Side-chain replacements in a minibinder against a Rhizobium response regulator

The target is a response regulator, or possibly one domain of it, from an unclassified Rhizobium.

Target sequence: MKLRVLIADESEAVRKIAADILGQMGYDCGQCATTLEALARSDAQMPDALIVDSAMTGALDLIRAVRSMRDGRRPLILYSLVKADLRCLMAGKTAGASDFLLKPFDRKVLAAAFSAIPSMEAVA

Starting binder sequence: MSEEEEEELTEEQEKIKEKLVKELLKRKFESEDEALIFAVRFLFRDFGIKVNSPRYQKLIAEALKEAKEEKKKQ

Here is the predicted structure of the unmutated complex.
């Protein structure tokens, strides 16, 4: 029905801001404080999009693990960063990230990032 | 041969770099972070580039440097 977004970030404030904005945009958001929680929830029910904070322990491993799951090619995976650096960006892309998301999140940043998902599935 | 450890960009890669520099010059970035993200996105989406090649890392670094220097001359 609604497209599902899983937000993996250690910061409760960041997760709340992203979930509020994406919820206003019509997404059904789940929040995860750890990569292990995000991995378990993705394994149980693959999201349509996954935001992974690059500062989290195991962030790249999470991306690789999700991409290795049976429906793992389906989600838009956004690798979120406070500060861009070439090695970090290339590592995220190599692990399987679809694109990048530069913090701080606001409506413009999130709308731009999610425009790459052309209504991933129209609700009938 | 034991002459070179690193290789220069190929002619094709030089052309890709030229296109990236032109795109960087068309835009104002609020930060170097935004410019770097743009450059990586450009290579992946527009050219289908495998990222872990040292040559493509060099290409990005040179393009960003050239665009920055060119903007200073204005």
């Amino acid at each position: 029905m609604k497209l599902r977004v899983l937000i993996a970030d250690e910061s409760e404030a960041v997760r709340k801001i992203a979930a509020d904005i994406l919820g206003q945009m019509g997404y059904d958001c789940g929040q995860c404080a750890t990569t292990l929680e995000a991995l378990a929830r993705s394994d149980a029910q693959m999201p349509d999009a996954l935001i992974v904070d690059s500062a989290m322990t195991g962030a790249l491993d999470l991306i690789r693990a999700v991409r290795s799951m049976r429906d793992g090619r389906r989600p838009l995976i956004l690798y979120s960063l406070v500060k861009a650096d070439l090695r970090c960006l290339m590592a995220g892309k190599t692990a399987g990230a679809s694109d990048f998301l530069l913090k701080p999140f606001d409506r413009k940043v999130l709308a731009a990032a999610f425009s790459a998902i052309p209504s991933m599935e129209a609700v009938a | 041969m034991s002459e070179e450890e690193e290789e220069e960009l190929t002619e094709e890669q030089e052309k890709i770099k030229e296109k990236l520099v032109k795109e960087l010059l068309k835009r104002k970035f609020e930060s170097e972070d935004e410019a770097l993200i743009f450059a990586v996105r450009f290579l992946f989406r527009d050219f289908g580039i495998k990222v872990n090649s040292p040559r493509y890392q060099k290409l990005i670094a040179e393009a960003l440097k050239e665009a920055k220097e060119e903007k200073k001359k204005q």

All structures described here, and all gains, losses and neutral effects, are computational estimates rather than measurements.

The first variant puts isoleucine in place of Ala61, in helix 3 of a starting binder that has no reliably modelled position on the target. Predicted affinity rises, and this design becomes the incumbent, the best so far and the basis for further replacements. Ile61 rests against target Leu86, where the larger side chain probably supplies a hydrophobic foothold that alanine cannot.

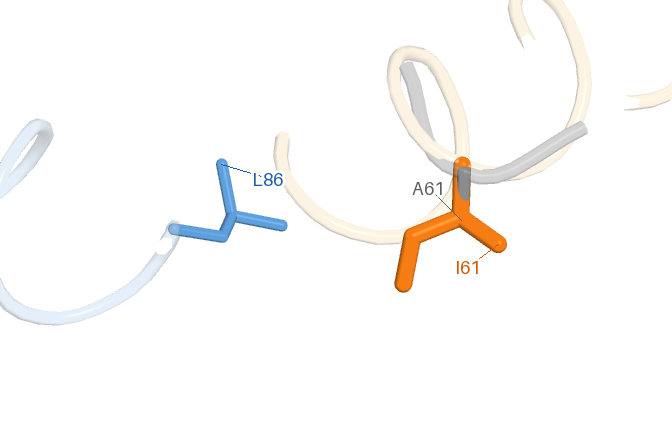
Isoleucine in place of Ala61 beside target Leu86, with the old side chain gray, the new one orange and target residues blue. These views use one predicted model apiece and draw its polar contacts as dashes; the text follows the consensus of the predictions, so the two can differ.

The second variant has asparagine in place of Arg41, a helix 2 residue salt-bridged to target Asp99, and proline in place of loop residue Val51, which grazes target Met90 and Thr94. Predicted binding goes up, and both are kept. Asn41 hydrogen-bonds to target Lys93 and Asp99, Pro51 settles against Met90 and Thr94, and binder Asp33 reaches target Leu102. A neutral amide may suit the oppositely charged pair better than arginine, although proline's closer packing could equally explain the gain.

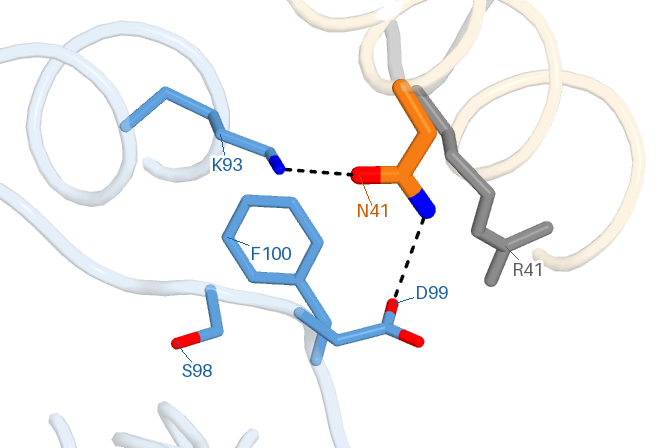
Asparagine in place of Arg41, with target Lys93, Ser98, Asp99 and Phe100.

Next, threonine stands in place of Asp33, which hydrogen-bonds to the backbone of target Ala84 and touches Leu102, and glycine in place of Ile60, which lies against target Leu86. Predicted affinity is severely compromised, and the incumbent stays. No dependable complex emerges. Glycine removes a hydrophobic contact and may loosen helix 3, but threonine may also contribute.

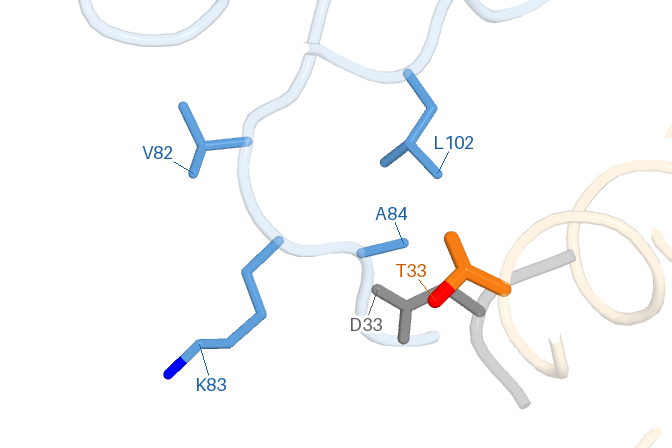
Threonine in place of Asp33, with target Val82, Lys83, Ala84 and Leu102.

The fourth variant has methionine in place of Ile49 and aspartate in place of Asn52, loop residues without steady target contact, and arginine in place of Gln57, which touches target Leu86. The model rates it a probably better binder, and it becomes the incumbent. Arg57 extends across target Leu86, Arg87 and Met90, Asp52 brushes Met90 and Thr94, and Met49 stays clear; binder Leu36 leaves target Asp85. Arginine's long aliphatic stem may gain enough packing to offset the like charge of Arg87.

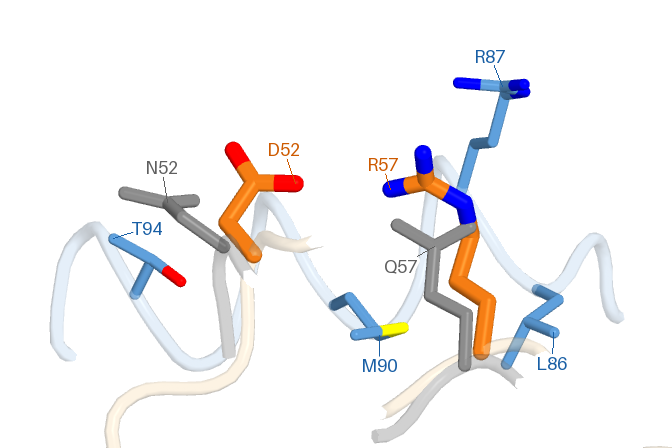
Arginine in place of Gln57 and aspartate in place of Asn52, with target Leu86, Arg87, Met90 and Thr94.

The fifth variant has aspartate in place of Glu30, which pairs with target Lys108, and isoleucine in place of Val40, which sits against target Leu89, Met90 and Phe100. It also has glutamate in place of Asn41, the partner of target Lys93 and Asp99, and alanine in place of Pro51, which touches target Met90. It is predicted to bind far less tightly and is dropped. With no reliable placement the cause is uncertain, though glutamate could repel Asp99 and the shorter aspartate might miss Lys108.

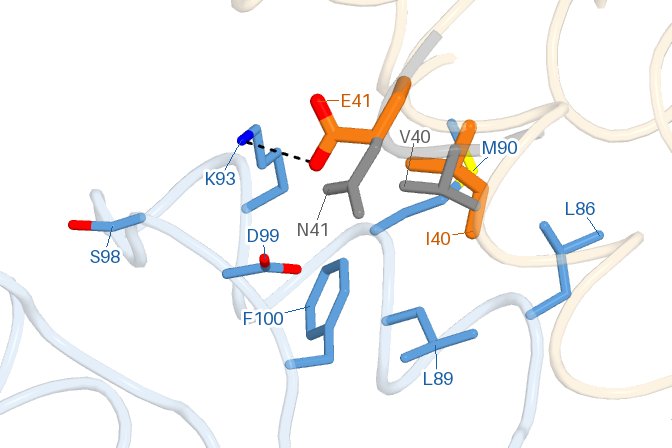
Isoleucine in place of Val40 and glutamate in place of Asn41, with target Leu86, Leu89, Met90, Lys93, Ser98, Asp99 and Phe100.

The sixth variant puts serine in place of Asp33, now also salt-bridged to target Lys83, and glutamine in place of the noncontacting Arg55. It restores glutamine in place of Arg57 and alanine in place of Ile61, both neighbours of target Leu86. Predicted affinity falls, and the incumbent stands. Ser33 keeps the backbone hydrogen bond but not the salt bridge, Gln57 touches only Leu86, and Ala61 loses contact. Reduced packing by helix 3 is a plausible cause.

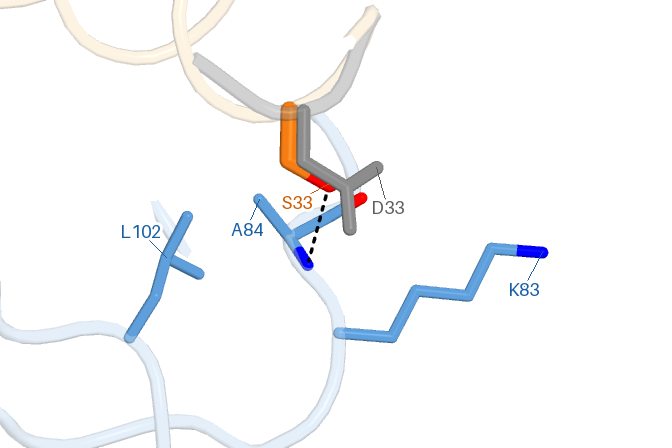
Serine in place of Asp33, with target Lys83, Ala84 and Leu102.

The seventh variant has asparagine in place of Met1, which has no steady target contact. Predicted binding stays about level, and the incumbent is retained. Asn1 makes no lasting contact either.

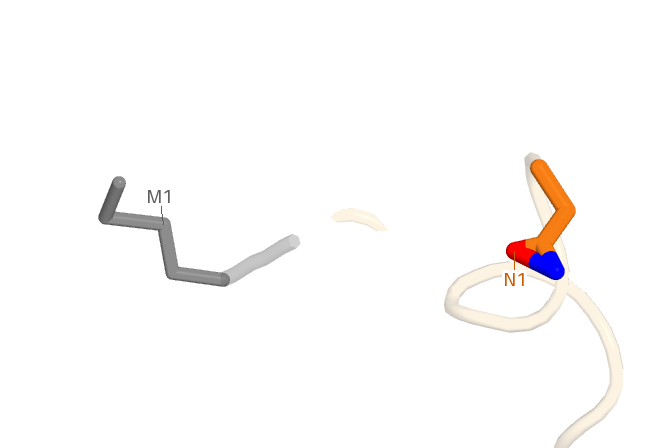
Asparagine in place of Met1, with the old binder laid onto the new pose and no target residue close enough to draw.

The eighth variant has alanine in place of both the noncontacting Lys15 and Asp33, which engages target Lys83, Ala84 and Leu102, and tyrosine in place of Phe44, which lies against target Lys93. Predicted affinity is essentially unaltered, so none is kept. Tyr44 adds packing on target Met90 and hydrogen bonds to its backbone and to Thr94. Ala33, however, loses aspartate's polar contacts, and binder Ile37 leaves Ala84, so gains and losses may cancel.

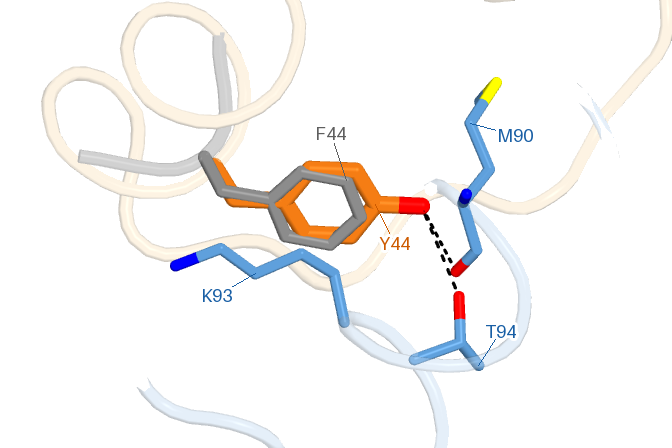
Tyrosine in place of Phe44, with target Met90, Lys93 and Thr94.

The ninth variant again puts tyrosine in place of Phe44, beside target Lys93. It adds histidine in place of Tyr56, which grazes target Met90, and aspartate in place of Lys50 and valine in place of Leu64, neither in steady contact. This is probably a better binder by prediction, and it becomes the incumbent. Tyr44 forms the same hydrogen bonds and packs against target Met90, Lys93 and Thr94, while Asp50 and His56 only skim Met90. Binder Pro51 gains target Ala91, although binder Leu36 loses packing. The hydroxyl, which anchors the ring to polar partners, is a likely contributor but is not tested alone.

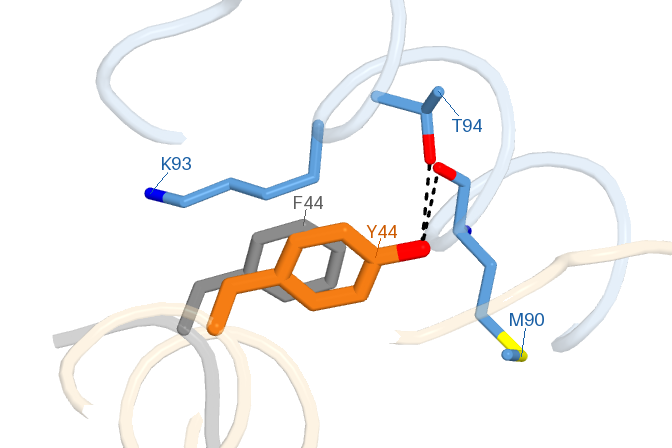
Tyrosine in place of Phe44, shown against target Met90, Lys93 and Thr94.

The tenth variant has alanine in place of Leu36, which skims target Ala84 and Leu89, and isoleucine in place of Val40, which meets target Leu89, Met90, Lys93 and Phe100. It also has arginine in place of Pro51, which lies on target Met90 and Ala91, and valine in place of Ile61, beside target Leu86. The modelled binder holds far less tightly and is discarded. Ile40 additionally reaches Leu86, but Arg51 and Val61 make only glancing contact, and binder Tyr44 loses its bond to the Met90 backbone. Extra bulk at 40 or the loss of proline may shift the fit.

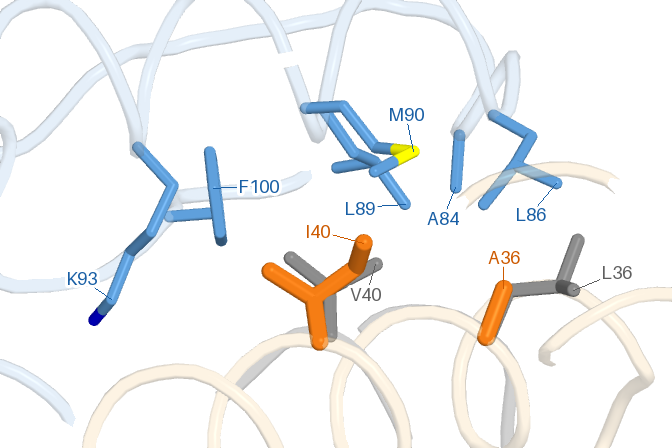
Isoleucine in place of Val40 and alanine in place of Leu36, with target Ala84, Leu86, Leu89, Met90, Lys93 and Phe100.

The eleventh variant has threonine in place of both Asp33, now touching just target Ala84, and Ile37, which nestles among target Ala84, Leu89, Phe100 and Leu102. Asparagine stands in place of Asp50, which grazes target Met90. The predicted loss of affinity is large, and the incumbent remains. Thr33 gains Leu102 and Asn50 changes little, but Thr37 retains only Phe100, suggesting that a smaller, polar side chain serves this hydrophobic patch poorly.

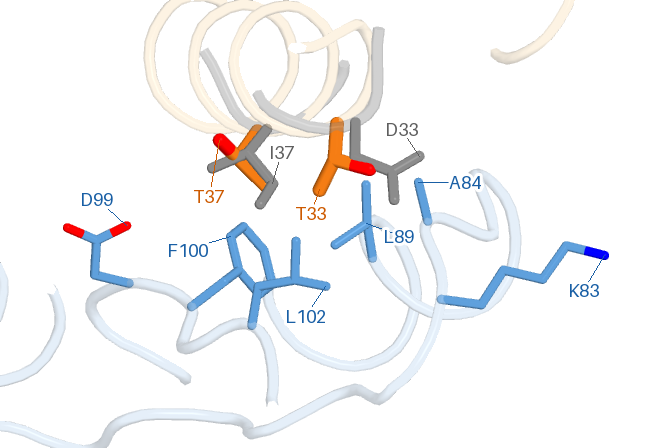
Threonine in place of Ile37 and Asp33, with target Lys83, Ala84, Leu89, Asp99, Phe100 and Leu102.

The twelfth variant puts tyrosine in place of Ile37 in that patch, and glutamine in place of Tyr44, the partner of target Met90, Lys93 and Thr94. It adds valine in place of Pro51, on target Met90 and Ala91, and tryptophan in place of Arg57, on target Leu86. Predicted binding drops sharply, and all are rejected. The binder finds no convincing position; crowding at 37 and removal of the ring at 44 are both possible causes.

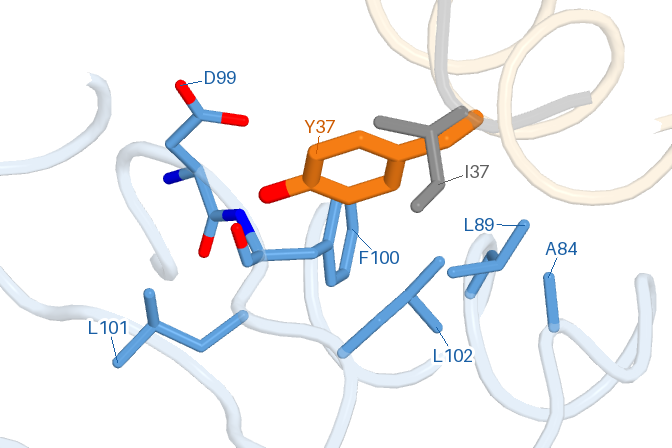
Tyrosine in place of Ile37, laid onto the earlier design's pose, with target Ala84, Leu89, Asp99, Phe100, Leu101 and Leu102.

The thirteenth variant has phenylalanine in place of Ile37, in the same patch, and methionine in place of both Asp33, beside target Ala84, and Asn41, bonded to target Lys93 and Asp99. Valine stands in place of Ile60, which touches target Leu86 and Met90. Predicted affinity is heavily compromised, leaving the incumbent unchanged. Again the placement is unreliable. An aromatic ring may be too bulky at 37, and methionine cannot reproduce asparagine's hydrogen bonds.

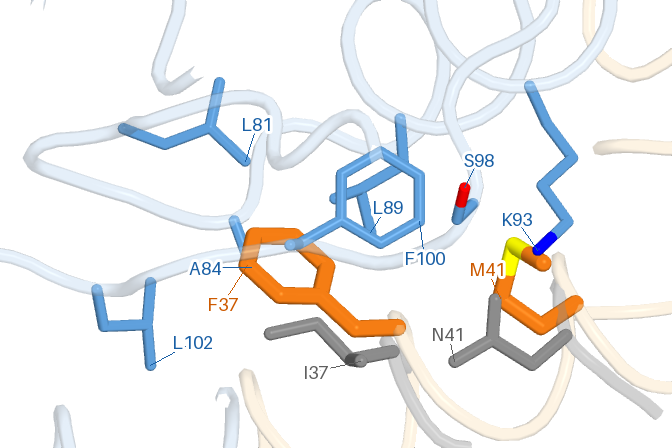
Phenylalanine in place of Ile37 and methionine in place of Asn41, laid onto the earlier design's pose, with target Leu81, Ala84, Leu89, Lys93, Ser98, Phe100 and Leu102.

The fourteenth variant has alanine in place of Asp33, beside target Ala84, with glycine in place of Glu6 and alanine in place of Leu43, neither a steady contact. It is computed to be a probably better binder and becomes the incumbent. Ala33 only brushes target Ala84 and Leu102, and binder Ile37 leaves Ala84, but binder Leu36 regains target Leu86 and Leu89. Helix 2 may settle differently, though the contacts do not reveal which replacement is responsible.

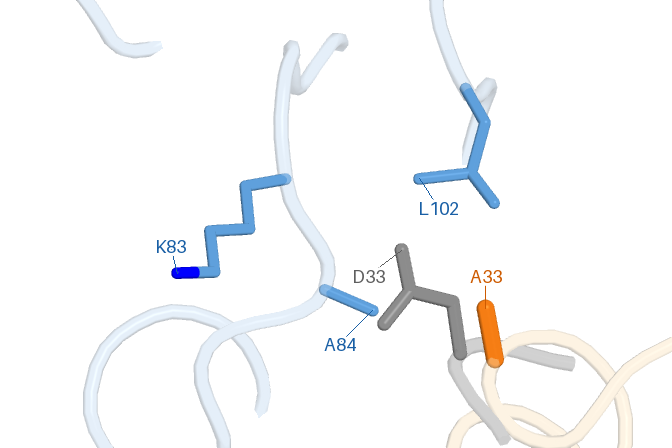
Alanine in place of Asp33, with target Lys83, Ala84 and Leu102.

The fifteenth variant has serine in place of Thr10 and proline in place of Gly48, both without steady contact, and valine in place of Ile60, which touches target Leu86 and Met90. It is predicted to bind about as tightly, and the incumbent holds. Val60 keeps Leu86 but loses Met90, which binder Arg57 now covers, perhaps in compensation.

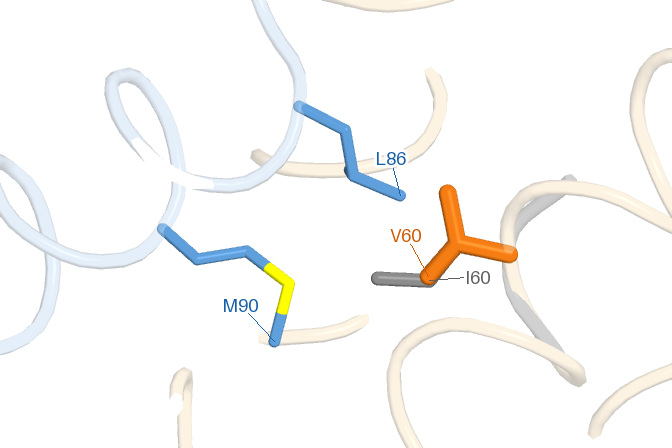
Valine in place of Ile60, with target Leu86 and Met90.

The sixteenth variant has phenylalanine in place of Glu4 and arginine in place of Ile16, neither in steady contact. Predicted affinity is near parity, and neither is adopted. Both new residues stay off the target, and a salt bridge between binder Asp52 and target Arg87 disappears without evident cost.

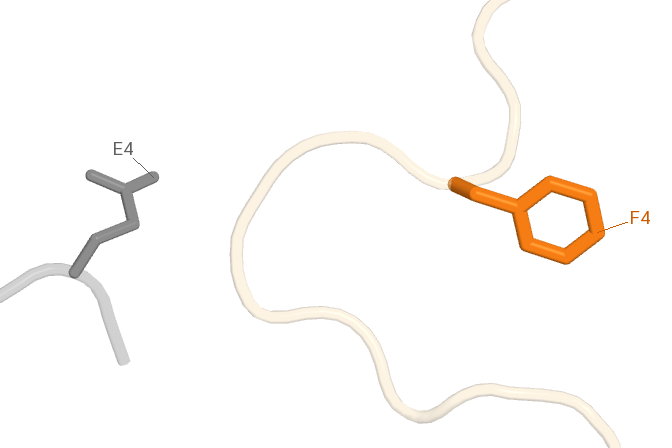
Phenylalanine in place of Glu4, with the old binder laid onto the new pose and no target residue close enough to draw.

The fourteenth variant is therefore the best overall, with a confidently modelled interface and predicted binding far better than at the start.

Final binder sequence: MSEEEGEELTEEQEKIKEKLVKELLKRKFESEAEALIFAVNFAYRDFGMDPDSPRHRKLIIEAVKEAKEEKKKQ

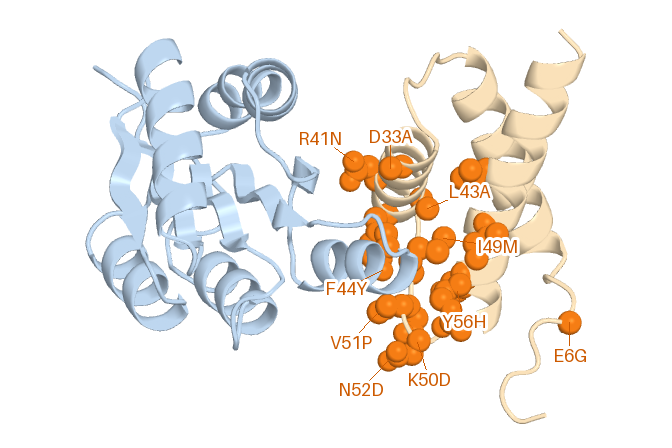
The final complex, with the target pale blue, the binder pale orange and side chains that differ from the start as orange spheres.

The predictions favor a binder that covers the target's hydrophobic surface at Leu86, Leu89, Met90, Phe100 and Leu102 with medium-sized aliphatic side chains: Leu36, Ile37 and Val40 on helix 2, and isoleucine at 61 and isoleucine or valine at 60 on helix 3. Around these, they favor Asn41 between target Lys93 and Asp99, Tyr44 bonded to the target's Met90 backbone and Thr94, Pro51 against target Met90 and Ala91, and the long Arg57 over target Leu86. Binder Glu30 and Asp52 pair with target Lys108 and Arg87, though the latter bridge seems dispensable, and alanine suffices at 33. The predictions argue against threonine or aromatics at 37, isoleucine at 40, glutamate or methionine at 41, replacing Pro51, glycine at 60 and smaller residues at 61, with the caution that these were judged only alongside other replacements.